# An antibody Fv on a DUF2922 domain: a review of the interface

## The target and its site

The target is a DUF2922 domain-containing protein from Bacillaceae, and the sequence shown may be only one domain of it. The binder is an antibody Fv, a heavy and a light variable domain. Residue numbers run sequentially along each chain shown, not in an antibody numbering scheme.

Target sequence: MDKVLELYFITADEKTAKIQIEDPVEPVDEAKVRAAMNEMIASQAFKNSAGPYVSAKEARLVATTKTTYLF

Starting design: VH: QVQLQQSGAELAKPGASVNLSCKASGYTGKFLIIHWVKQRPGQGLEWIGYIFLRVELASYNQQFKDKATLTADKSSSTAYMQLSRLTYEDSSVYYCARFNEGLFPTEDYEDVWGTGTTVTVSS VL: DVLMTQIPLSLPVSLGDQASISCRSSQNLQDDDGNDYLEWYLQKPGQSPKLLIYKVSNRASGVPDRFSGSGSGTDFTLKISRVEAEDLGVYYCFQSNQSRLTFGSGTKLEIK

A model of the two together, with the target as the first chain:
Amino acid sequence: MDKVLELYFITADEKTAKIQIEDPVEPVDEAKVRAAMNEMIASQAFKNSAGPYVSAKEARLVATTKTTYLF
Amino acid sequence: QVQLQQSGAELAKPGASVNLSCKASGYTGKFLIIHWVKQRPGQGLEWIGYIFLRVELASYNQQFKDKATLTADKSSSTAYMQLSRLTYEDSSVYYCARFNEGLFPTEDYEDVWGTGTTVTVSS
Amino acid sequence: DVLMTQIPLSLPVSLGDQASISCRSSQNLQDDDGNDYLEWYLQKPGQSPKLLIYKVSNRASGVPDRFSGSGSGTDFTLKISRVEAEDLGVYYCFQSNQSRLTFGSGTKLEIK
């Protein structure tokens, strides 16, 4: 089962930016994800043309299941 | 100026595990994403995965998720890769690197590579 | 996964020749903002790879202007207008825009 950890941030222009981490190390711990996003914000390395990302919005762990029916 | 220092050559038997390290310096506490790349003798480059140095969030190439384990130690600014259940196909040079990649919205376009760690698997 | 196919696999040249290397991706590399995150790396003998071109056509710092990149979508080209001895090695295209990162198979530029 393939999983994607999606990190959503509020940007300086009040829009949403997404960073995806495919096949994240498991288990995915909410407290560690929150701390990671806060460190990403504090670093100011993540930004768009309006400036650095300013706050964490949400995180999602997305799992995709595929069932194939051959005909 | 970011520099990546890799650990020395490894000699191992089939079935064993090895631990490779990649120490980052010169980034002044800024956020750093470390990629790992495999190159078998006379072969091309294969992307293994990456890890966020400060926060241990990692992503793997599916072909390597059962072979490689990526960890990091924020306090020592060191990324680690463990290769498990070694076979002769794992004999390679393993690079750690910082890329300019489109997955993350940064404006840093300067790449940095370690000099590589040679792993030799032999009976 | 995105497959990156390079042509040719080996490119013998004389010094001063023009060289052209092709890279084709199995999927469109353009992101939502219209950028193609396609890079070219050179690995000289005995050395680590080094970035030459990023975002299709932008030369990395210190890269001579005889190197140029072009293309979009799925088809990309690296050109060297006048090959010099320091240009020898293996050239890799690399995509970093899709959920997986992928190197091309490599093109060895050699004298002959």
């Amino acid at each position: 089962m393939d999983k994607v950890l999606e990190l959503y941030f509020i940007t300086a222009d009040e829009k949403t930016a997404k960073i995806q981490i495919e096949d994240p190390v498991e288990p995915v711990d909410e407290a560690k994800v929150r701390a990671a996003m806060n460190e990403m914000i504090a670093s100011q390395a993540f930004k768009n043309s309006a400036g650095p990302y300013v706050s964490a919005k949400e995180a999602r762990l997305v799992a995709t299941t595929k069932t194939t029916y051959l005909f | 100026q970011v520099q990546l220092q890799q650990s020395g050559a490894e000699l191992a038997k089939p079935g064993a595990s090895v631990n490779l390290s990649c120490k980052a310096s010169g980034y002044t506490g800024k956020f750093l994403i470390i990629h790992w790349v495999k190159q078998r003798p006379g072969q091309g480059l294969e992307w293994i995965g990456y890890i966020f140095l400060r926060v241990e969030l990692a992503s793997y190439n599916q072909q390597f998720k059962d072979k490689a384990t990526l960890t990091a130690d924020k306090s020592s600014s060191t990324a680690y890769m463990q290769l498990s259940r070694l076979t002769y196909e794992d004999s390679s040079v393993y690079y750690c690197a910082r890329f300019n990649e489109g997955l993350f919205p940064t404006e840093d376009y300067e790449d940095v590579w370690g000099t590589g760690t040679t792993v030799t698997v032999s009976s | 996964d995105v497959l990156m196919t390079q042509i040719p696999l080996s490119l013998p040249v004389s010094l001063g020749d023009q060289a052209s290397i092709s890279c084709r991706s199995s999927q469109n590399l353009q992101d939502d903002d219209g950028n193609d995150y396609l890079e070219w790396y050179l690995q000289k003998p005995g050395q680590s790879p080094k970035l030459l071109i990023y975002k299709v056509s932008n030369r990395a710092s210190g890269v001579p202007d005889r190197f140029s990149g072009s293309g979009s979508g799925t088809d990309f080209t690296l050109k060297i207008s006048r090959v010099e001895a320091e240009d020898l090695g293996v050239y890799y295209c690399f995509q970093s825009n899709q959920s997986r990162l992928t190197f091309g198979s490599g093109t060895k530029l050699e004298i002959k």

The site combines a helix, a neighbouring strand and the loops beside them. The helix offers the target's Ala36, Glu39 and Met40; the strand offers Ile21 and Glu22. Asp2 and Asp23 add negative charge, while Phe46 and Lys47 lie in a loop past the helix.

In the starting design, the heavy chain covers most of this surface. CDR-H1 and CDR-H2 lie over the helix and strand, and CDR-H3 reaches the loop around Lys47. The light chain brings Ser99 and Arg100 to the target's Glu22, and Arg100 also pairs with Asp23.

Nothing here was tested at the bench: the structures and the effects on binding are all model predictions. Each step makes one substitution in the reference, the best design so far.

## CDR-H2 and CDR-H1 over the strand and helix

Step 1 is S59T in heavy CDR-H2, and it is predicted to be harmful. In the reference, the Ser59 side chain hydrogen-bonds to the backbone of the target's Glu22. Threonine keeps the hydroxyl but adds a methyl group, and the model gives no trustworthy placement for it. The extra bulk may be unwelcome here. The reference stands.

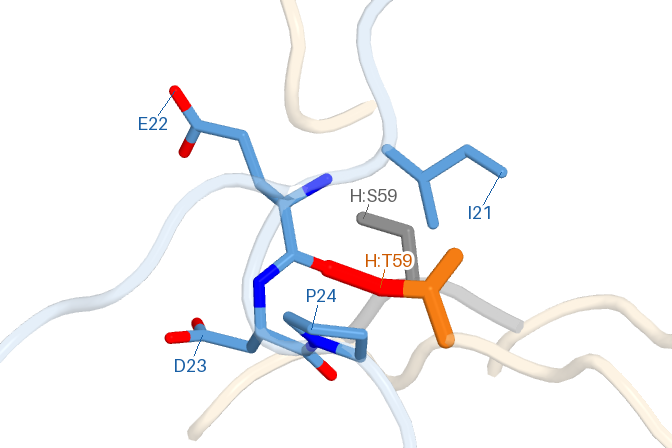
Heavy S59T in close-up, with the old side chain gray, the new one orange, and the target's Ile21, Glu22, Asp23 and Pro24 blue. Throughout, dashed lines are the polar contacts of just the one model drawn; some don't hold up in repeat predictions, and the text doesn't count them.

Step 2 is F31Q in heavy CDR-H1, which is expected to give a weaker binder. Phe31 rests against the target's Glu39, Met40 and Phe46. Glutamine is polar and has no aromatic ring, so it probably suits the apolar part of this patch less well, though its modelled position is too uncertain to show new contacts. The reference is unchanged.

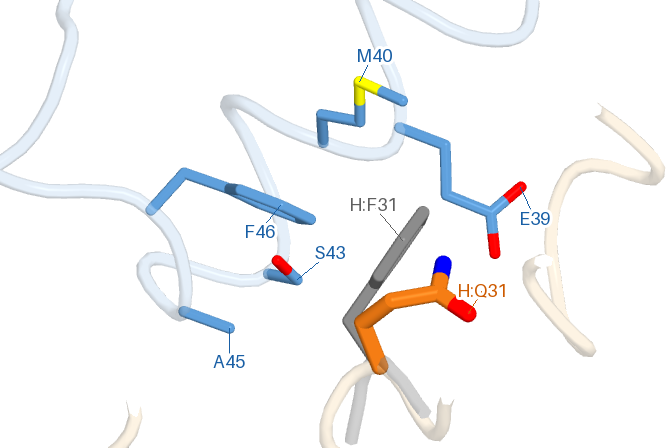
Heavy F31Q beside the target's Glu39, Met40, Ser43, Ala45 and Phe46.

Step 3 is L57F in heavy CDR-H2; predicted affinity is lower. Leu57 sits against the target's Ile21 and Ala36, both apolar. Phenylalanine is apolar too, so its larger size is the likelier problem, but the model does not place it reliably. The substitution is not kept.

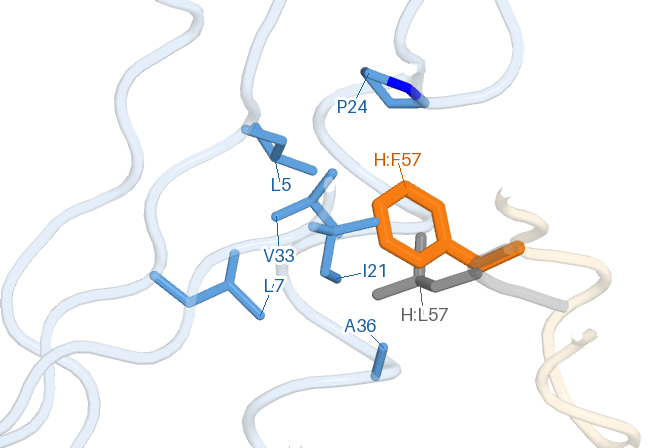
Heavy L57F with the target's Leu5, Leu7, Ile21, Pro24, Val33 and Ala36.

Step 4 is L57G, at the same position, and the modelled interface deteriorates badly. Glycine has no side chain to replace leucine's contact with the target's Ile21 and Ala36. That loss of apolar surface is a plausible reason, although this variant's pose is also unreliable. The reference still has Leu57.

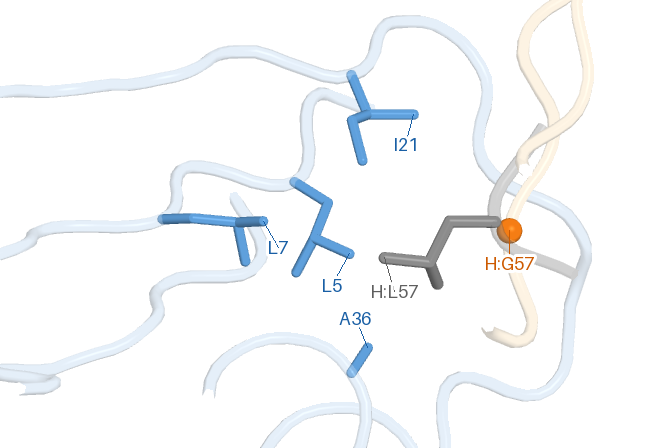
Heavy L57G laid onto the earlier design's pose, with the target's Leu5, Leu7, Ile21 and Ala36.

Step 5 is I33D in heavy CDR-H1, another substitution predicted to be harmful. Ile33 has no steady contact with the target, so the contacts do not explain the result. One possibility is that a negative charge is poorly tolerated where an apolar side chain sat. The reference is retained.

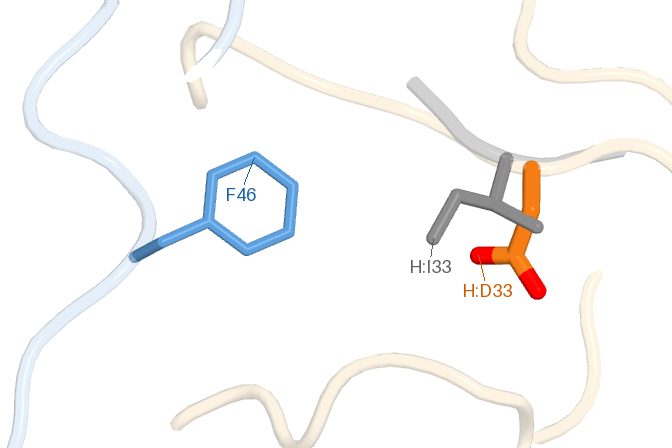
Heavy I33D, with the target's Phe46 drawn.

## The CDR-H2 backbone and the tip of CDR-H3

Step 6 is A58G in heavy CDR-H2, and predicted affinity is much higher. Ala58 only grazes the target's Ile21, Asp23, Pro24 and Val25. With glycine, the residue 58 backbone hydrogen-bonds to the backbone of Val25. Nearby, the heavy Tyr60 backbone gains a hydrogen bond to that of Asp23, and heavy Lys65 gains a salt bridge with Asp23. Removing the methyl group may let the two backbones approach each other. This design becomes the reference, so later steps carry Gly58.

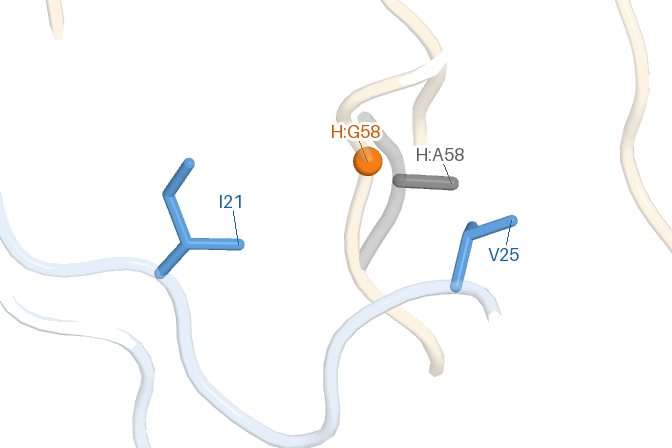
Heavy A58G next to the target's Ile21 and Val25.

Step 7 is E107Q in heavy CDR-H3, and it is predicted to be harmless, with no clear change in either direction. Glu107 forms a salt bridge with the target's Lys47; glutamine loses the charge but still lies against that lysine. The model seems to place little value on this charge pair. The reference keeps Glu107.

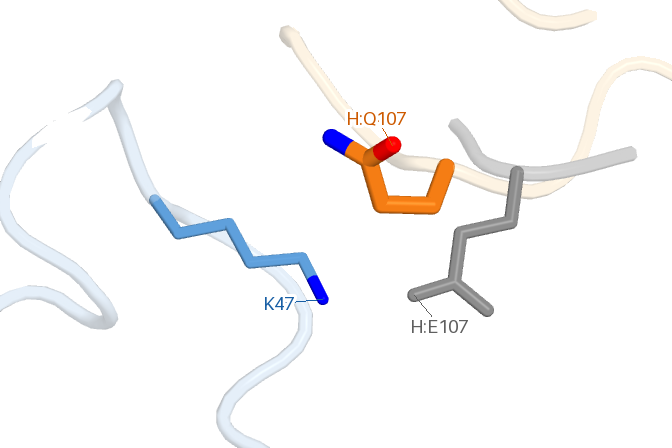
Heavy E107Q facing the target's Lys47.

## CDR-H1 and CDR-H3 around the helix end

Step 8 is F31V in heavy CDR-H1, and it is predicted to be helpful. Phe31 touches the target's Glu39, Met40, Ser43 and Phe46, whereas Val31 keeps only Glu39 and Ser43. Elsewhere, heavy Val55 gains Lys32 and Ala35, and heavy Leu57 gains Val28. In exchange, heavy Lys74 loses its salt bridge with Glu39 and heavy Phe104 loses Ile19. A smaller apolar side chain may let CDR-H2 settle better, though the contacts alone do not prove it. The new reference carries Val31 and Gly58.

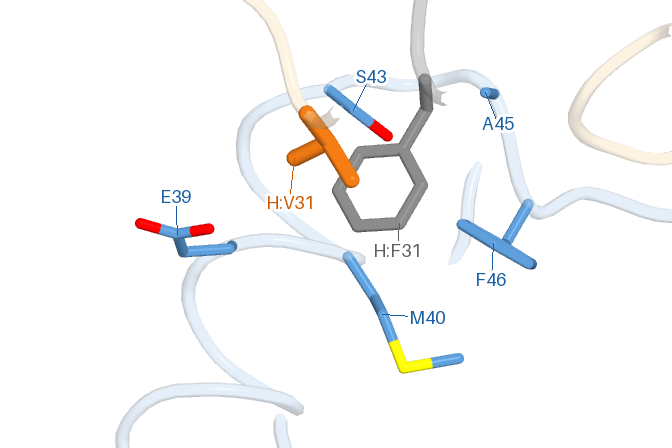
Heavy F31V with the target's Glu39, Met40, Ser43, Ala45 and Phe46.

Step 9 is F104L in heavy CDR-H3, which is expected to make a weaker binder. Phe104 lies against the target's Lys47 and Asn48, while Leu104 turns up against Phe46 instead. Heavy Tyr60 gains contact with Asp23 and heavy Leu103 with Ile19, but light Arg100 no longer packs against Glu22. Leucine's smaller, non-aromatic side chain may not hold the original position. Phe104 stays.

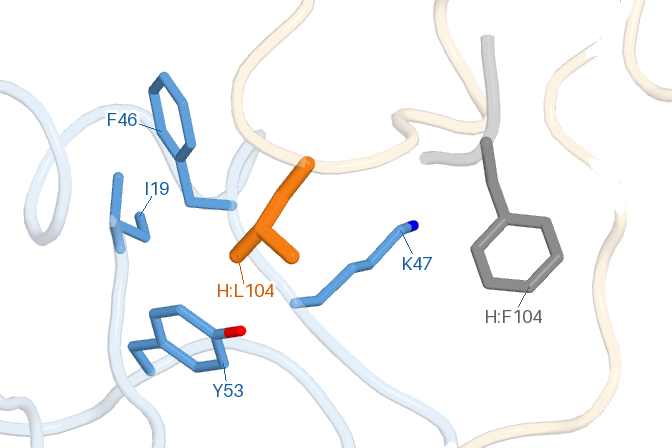
Heavy F104L, with the old binder laid onto the new pose, and the target's Ile19, Phe46, Lys47 and Tyr53.

Step 10 is G102I, also in heavy CDR-H3, and the modelled interface deteriorates. Gly102 comes only lightly near the target's Ala45 and Phe46, and isoleucine has no lasting contact. Heavy Glu56 gains a salt bridge with Lys32, but heavy Val55 loses Lys32, heavy Leu57 loses Val28 and light Arg100 loses its packing on Glu22. The added bulk may disturb the loop. The reference does not change.

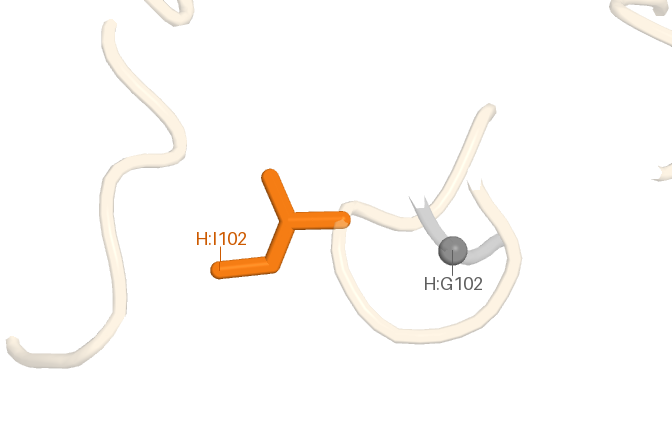
Heavy G102I, with the old binder laid onto the new pose and no target residue close enough to be drawn.

Step 11 is V31S in heavy CDR-H1, and predicted affinity is much lower. Serine loses valine's contacts with the target's Glu39 and Ser43, and heavy Leu57 loses Val28. New contacts from heavy Phe104 to Ile19 and Met40, and a salt bridge between heavy Glu107 and Lys47, do not make up for it. Serine is smaller and more polar, so it likely offers too little apolar surface. Val31 remains.

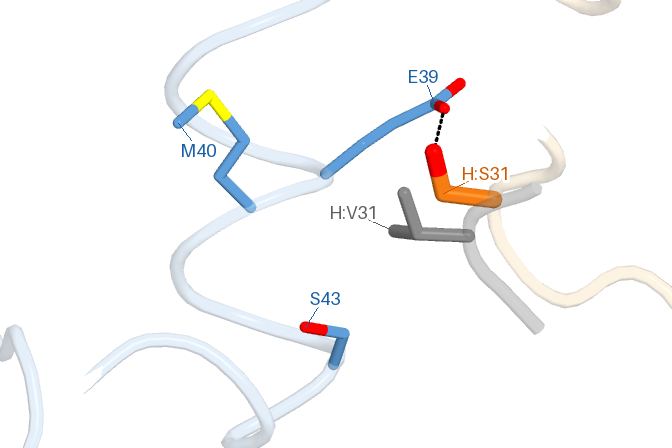
Heavy V31S beside the target's Glu39, Met40 and Ser43.

Step 12 is F104W in heavy CDR-H3; this, too, is predicted to be harmful. Phenylalanine packs against the target's Lys47 and Asn48, but tryptophan only grazes Lys47, and heavy Leu57 loses Val28. Tryptophan is aromatic as well, so its greater size is the likelier difficulty. The reference keeps Phe104.

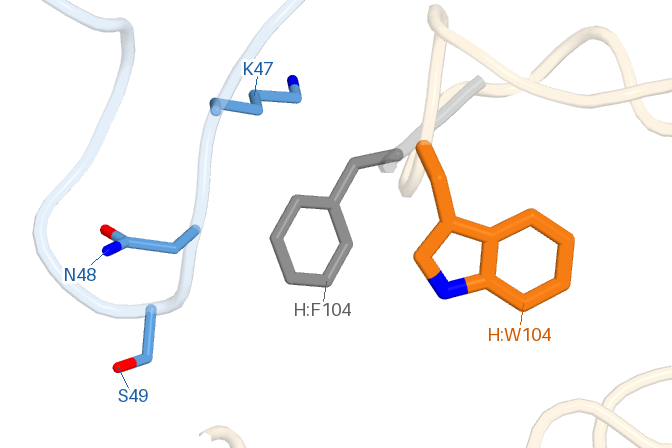
Heavy F104W with the target's Lys47, Asn48 and Ser49.

## The CDR-H2 centre and light CDR-L3

Step 13 is L57E in heavy CDR-H2, and it is expected to be a far weaker binder. In the current reference, Leu57 sits among the target's Leu5, Val28 and Val33. A charged glutamate is a poor match for such apolar neighbours, which probably explains the drop, even though its own pose cannot be trusted. Leu57 is kept.

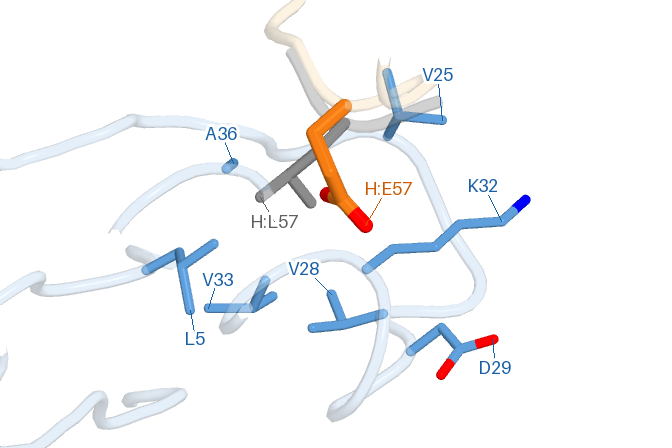
Heavy L57E with the target's Leu5, Val25, Val28, Asp29, Lys32, Val33 and Ala36.

Step 14 is Y50L, also in heavy CDR-H2, and it is predicted to be very harmful. Tyr50 makes only slight contact with the target's Gln20, Ile21 and Val25; Leu50 retains a slight touch on Val25. Such small changes do not account for so large a loss, and the cause remains open. Tyr50 stays in the reference.

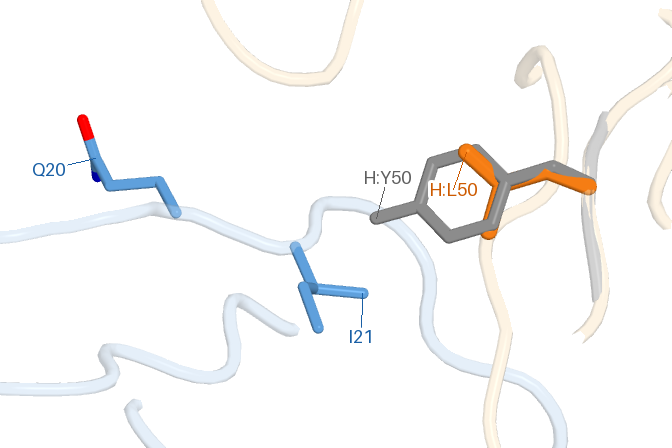
Heavy Y50L near the target's Gln20 and Ile21.

Step 15 is Q98Y in light CDR-L3, and predicted affinity is about the same. Gln98 just reaches the target's Gln20, and Tyr98 has no steady contact. With so little at stake in this spot, a neutral result is unsurprising. The reference is left as it was.

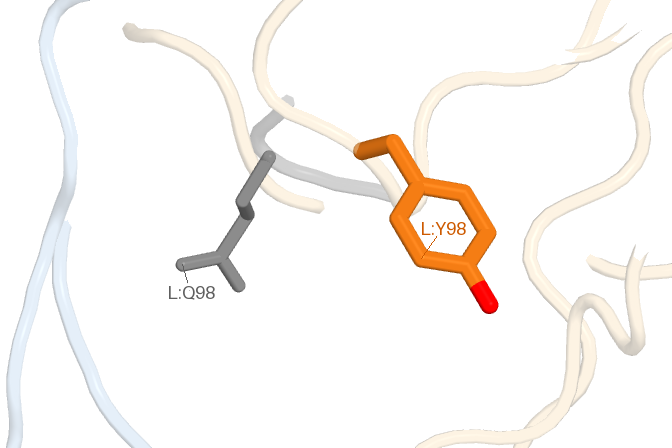
Light Q98Y, with the old binder laid onto the new pose and no target residue close enough to be drawn.

## CDR-H3 at the loop, CDR-H2 at the strand

Step 16 is F104Y in heavy CDR-H3, and the modelled interface deteriorates sharply. Tyrosine loses phenylalanine's packing against the target's Lys47 and Asn48, and heavy Leu57 again loses Val28. The two side chains differ only by a hydroxyl, so its added polarity may be poorly suited here. Phe104 is retained.

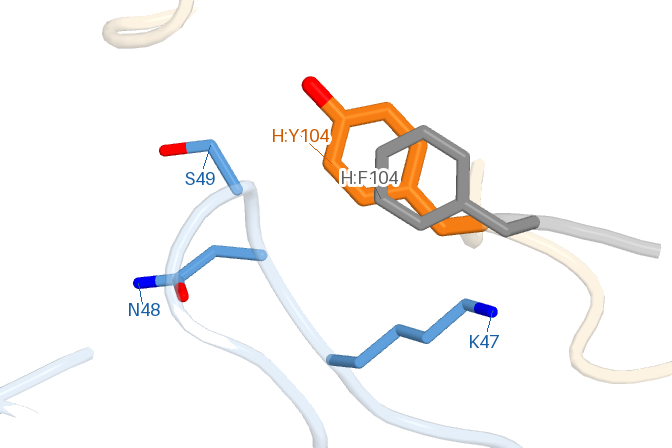
Heavy F104Y with the target's Lys47, Asn48 and Ser49.

Step 17 is S59Y in heavy CDR-H2, and a much weaker binder is expected. The Ser59 side chain holds its hydrogen bond to the backbone of the target's Glu22. Tyrosine also has a hydroxyl, but on a far larger side chain, and the model cannot place it dependably. Size is again the likely obstacle. The reference keeps Ser59.

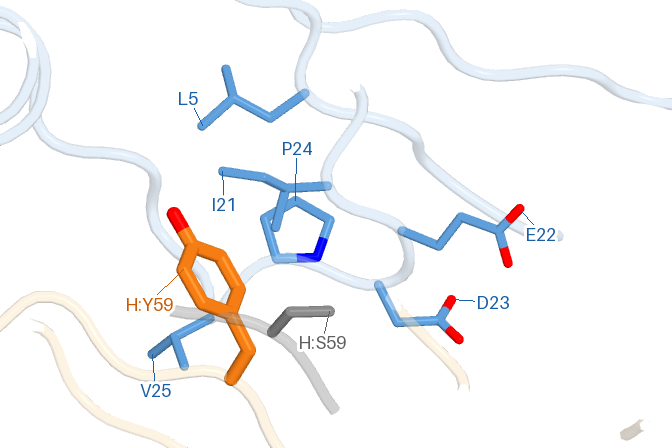
Heavy S59Y with the target's Leu5, Ile21, Glu22, Asp23, Pro24 and Val25.

## The resulting design and what the site favors

The best design overall is the reference set at step 8, carrying A58G and F31V in the heavy chain. It is predicted to bind much more strongly than the starting design.

Final design: VH: QVQLQQSGAELAKPGASVNLSCKASGYTGKVLIIHWVKQRPGQGLEWIGYIFLRVELGSYNQQFKDKATLTADKSSSTAYMQLSRLTYEDSSVYYCARFNEGLFPTEDYEDVWGTGTTVTVSS VL: DVLMTQIPLSLPVSLGDQASISCRSSQNLQDDDGNDYLEWYLQKPGQSPKLLIYKVSNRASGVPDRFSGSGSGTDFTLKISRVEAEDLGVYYCFQSNQSRLTFGSGTKLEIK

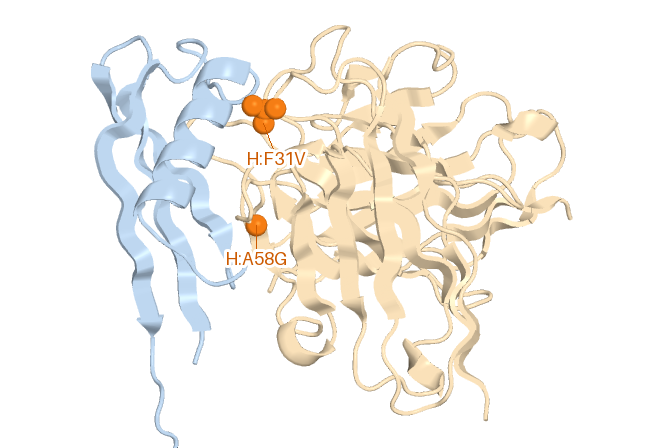
The whole final complex, with the target pale blue, the binder pale orange, and the side chains that differ from the start shown as orange spheres.

The predictions favor a heavy chain whose CDR-H2 lies closely along the strand and helix. Position 57 needs a mid-sized apolar side chain: leucine, set among the target's Leu5, Val28 and Val33, outranks phenylalanine, glycine and glutamate. Position 58 favors glycine over alanine, with backbone pairing to Val25. Position 59 favors a small serine bonded to the Glu22 backbone; threonine and tyrosine both fare worse. Tyr50 is also worth keeping, though its contacts do not show why.

In CDR-H1, position 31 favors valine against Glu39 and Ser43. Phenylalanine is workable but ranks lower, and the polar replacements tried, glutamine and serine, each lose ground against the reference of their step. In CDR-H3, Phe104 suits the loop at Lys47 and Asn48 better than leucine, tryptophan or tyrosine, and Gly102 is better left without a side chain.

The target's acidic residues call for positive charge. In the final model, heavy Arg54 pairs with Glu39, heavy Lys65 with Asp2 and Asp23, and light Arg100 with Glu22 and Asp23. None of these three was varied, so their importance is inferred from contacts alone. Heavy Glu107 and light Gln98 appear more open to change, judging by one substitution at each.

What the predictions advise against is bulk at positions 59 and 102, polar or charged groups at 31 and 57, and a negative charge at heavy position 33.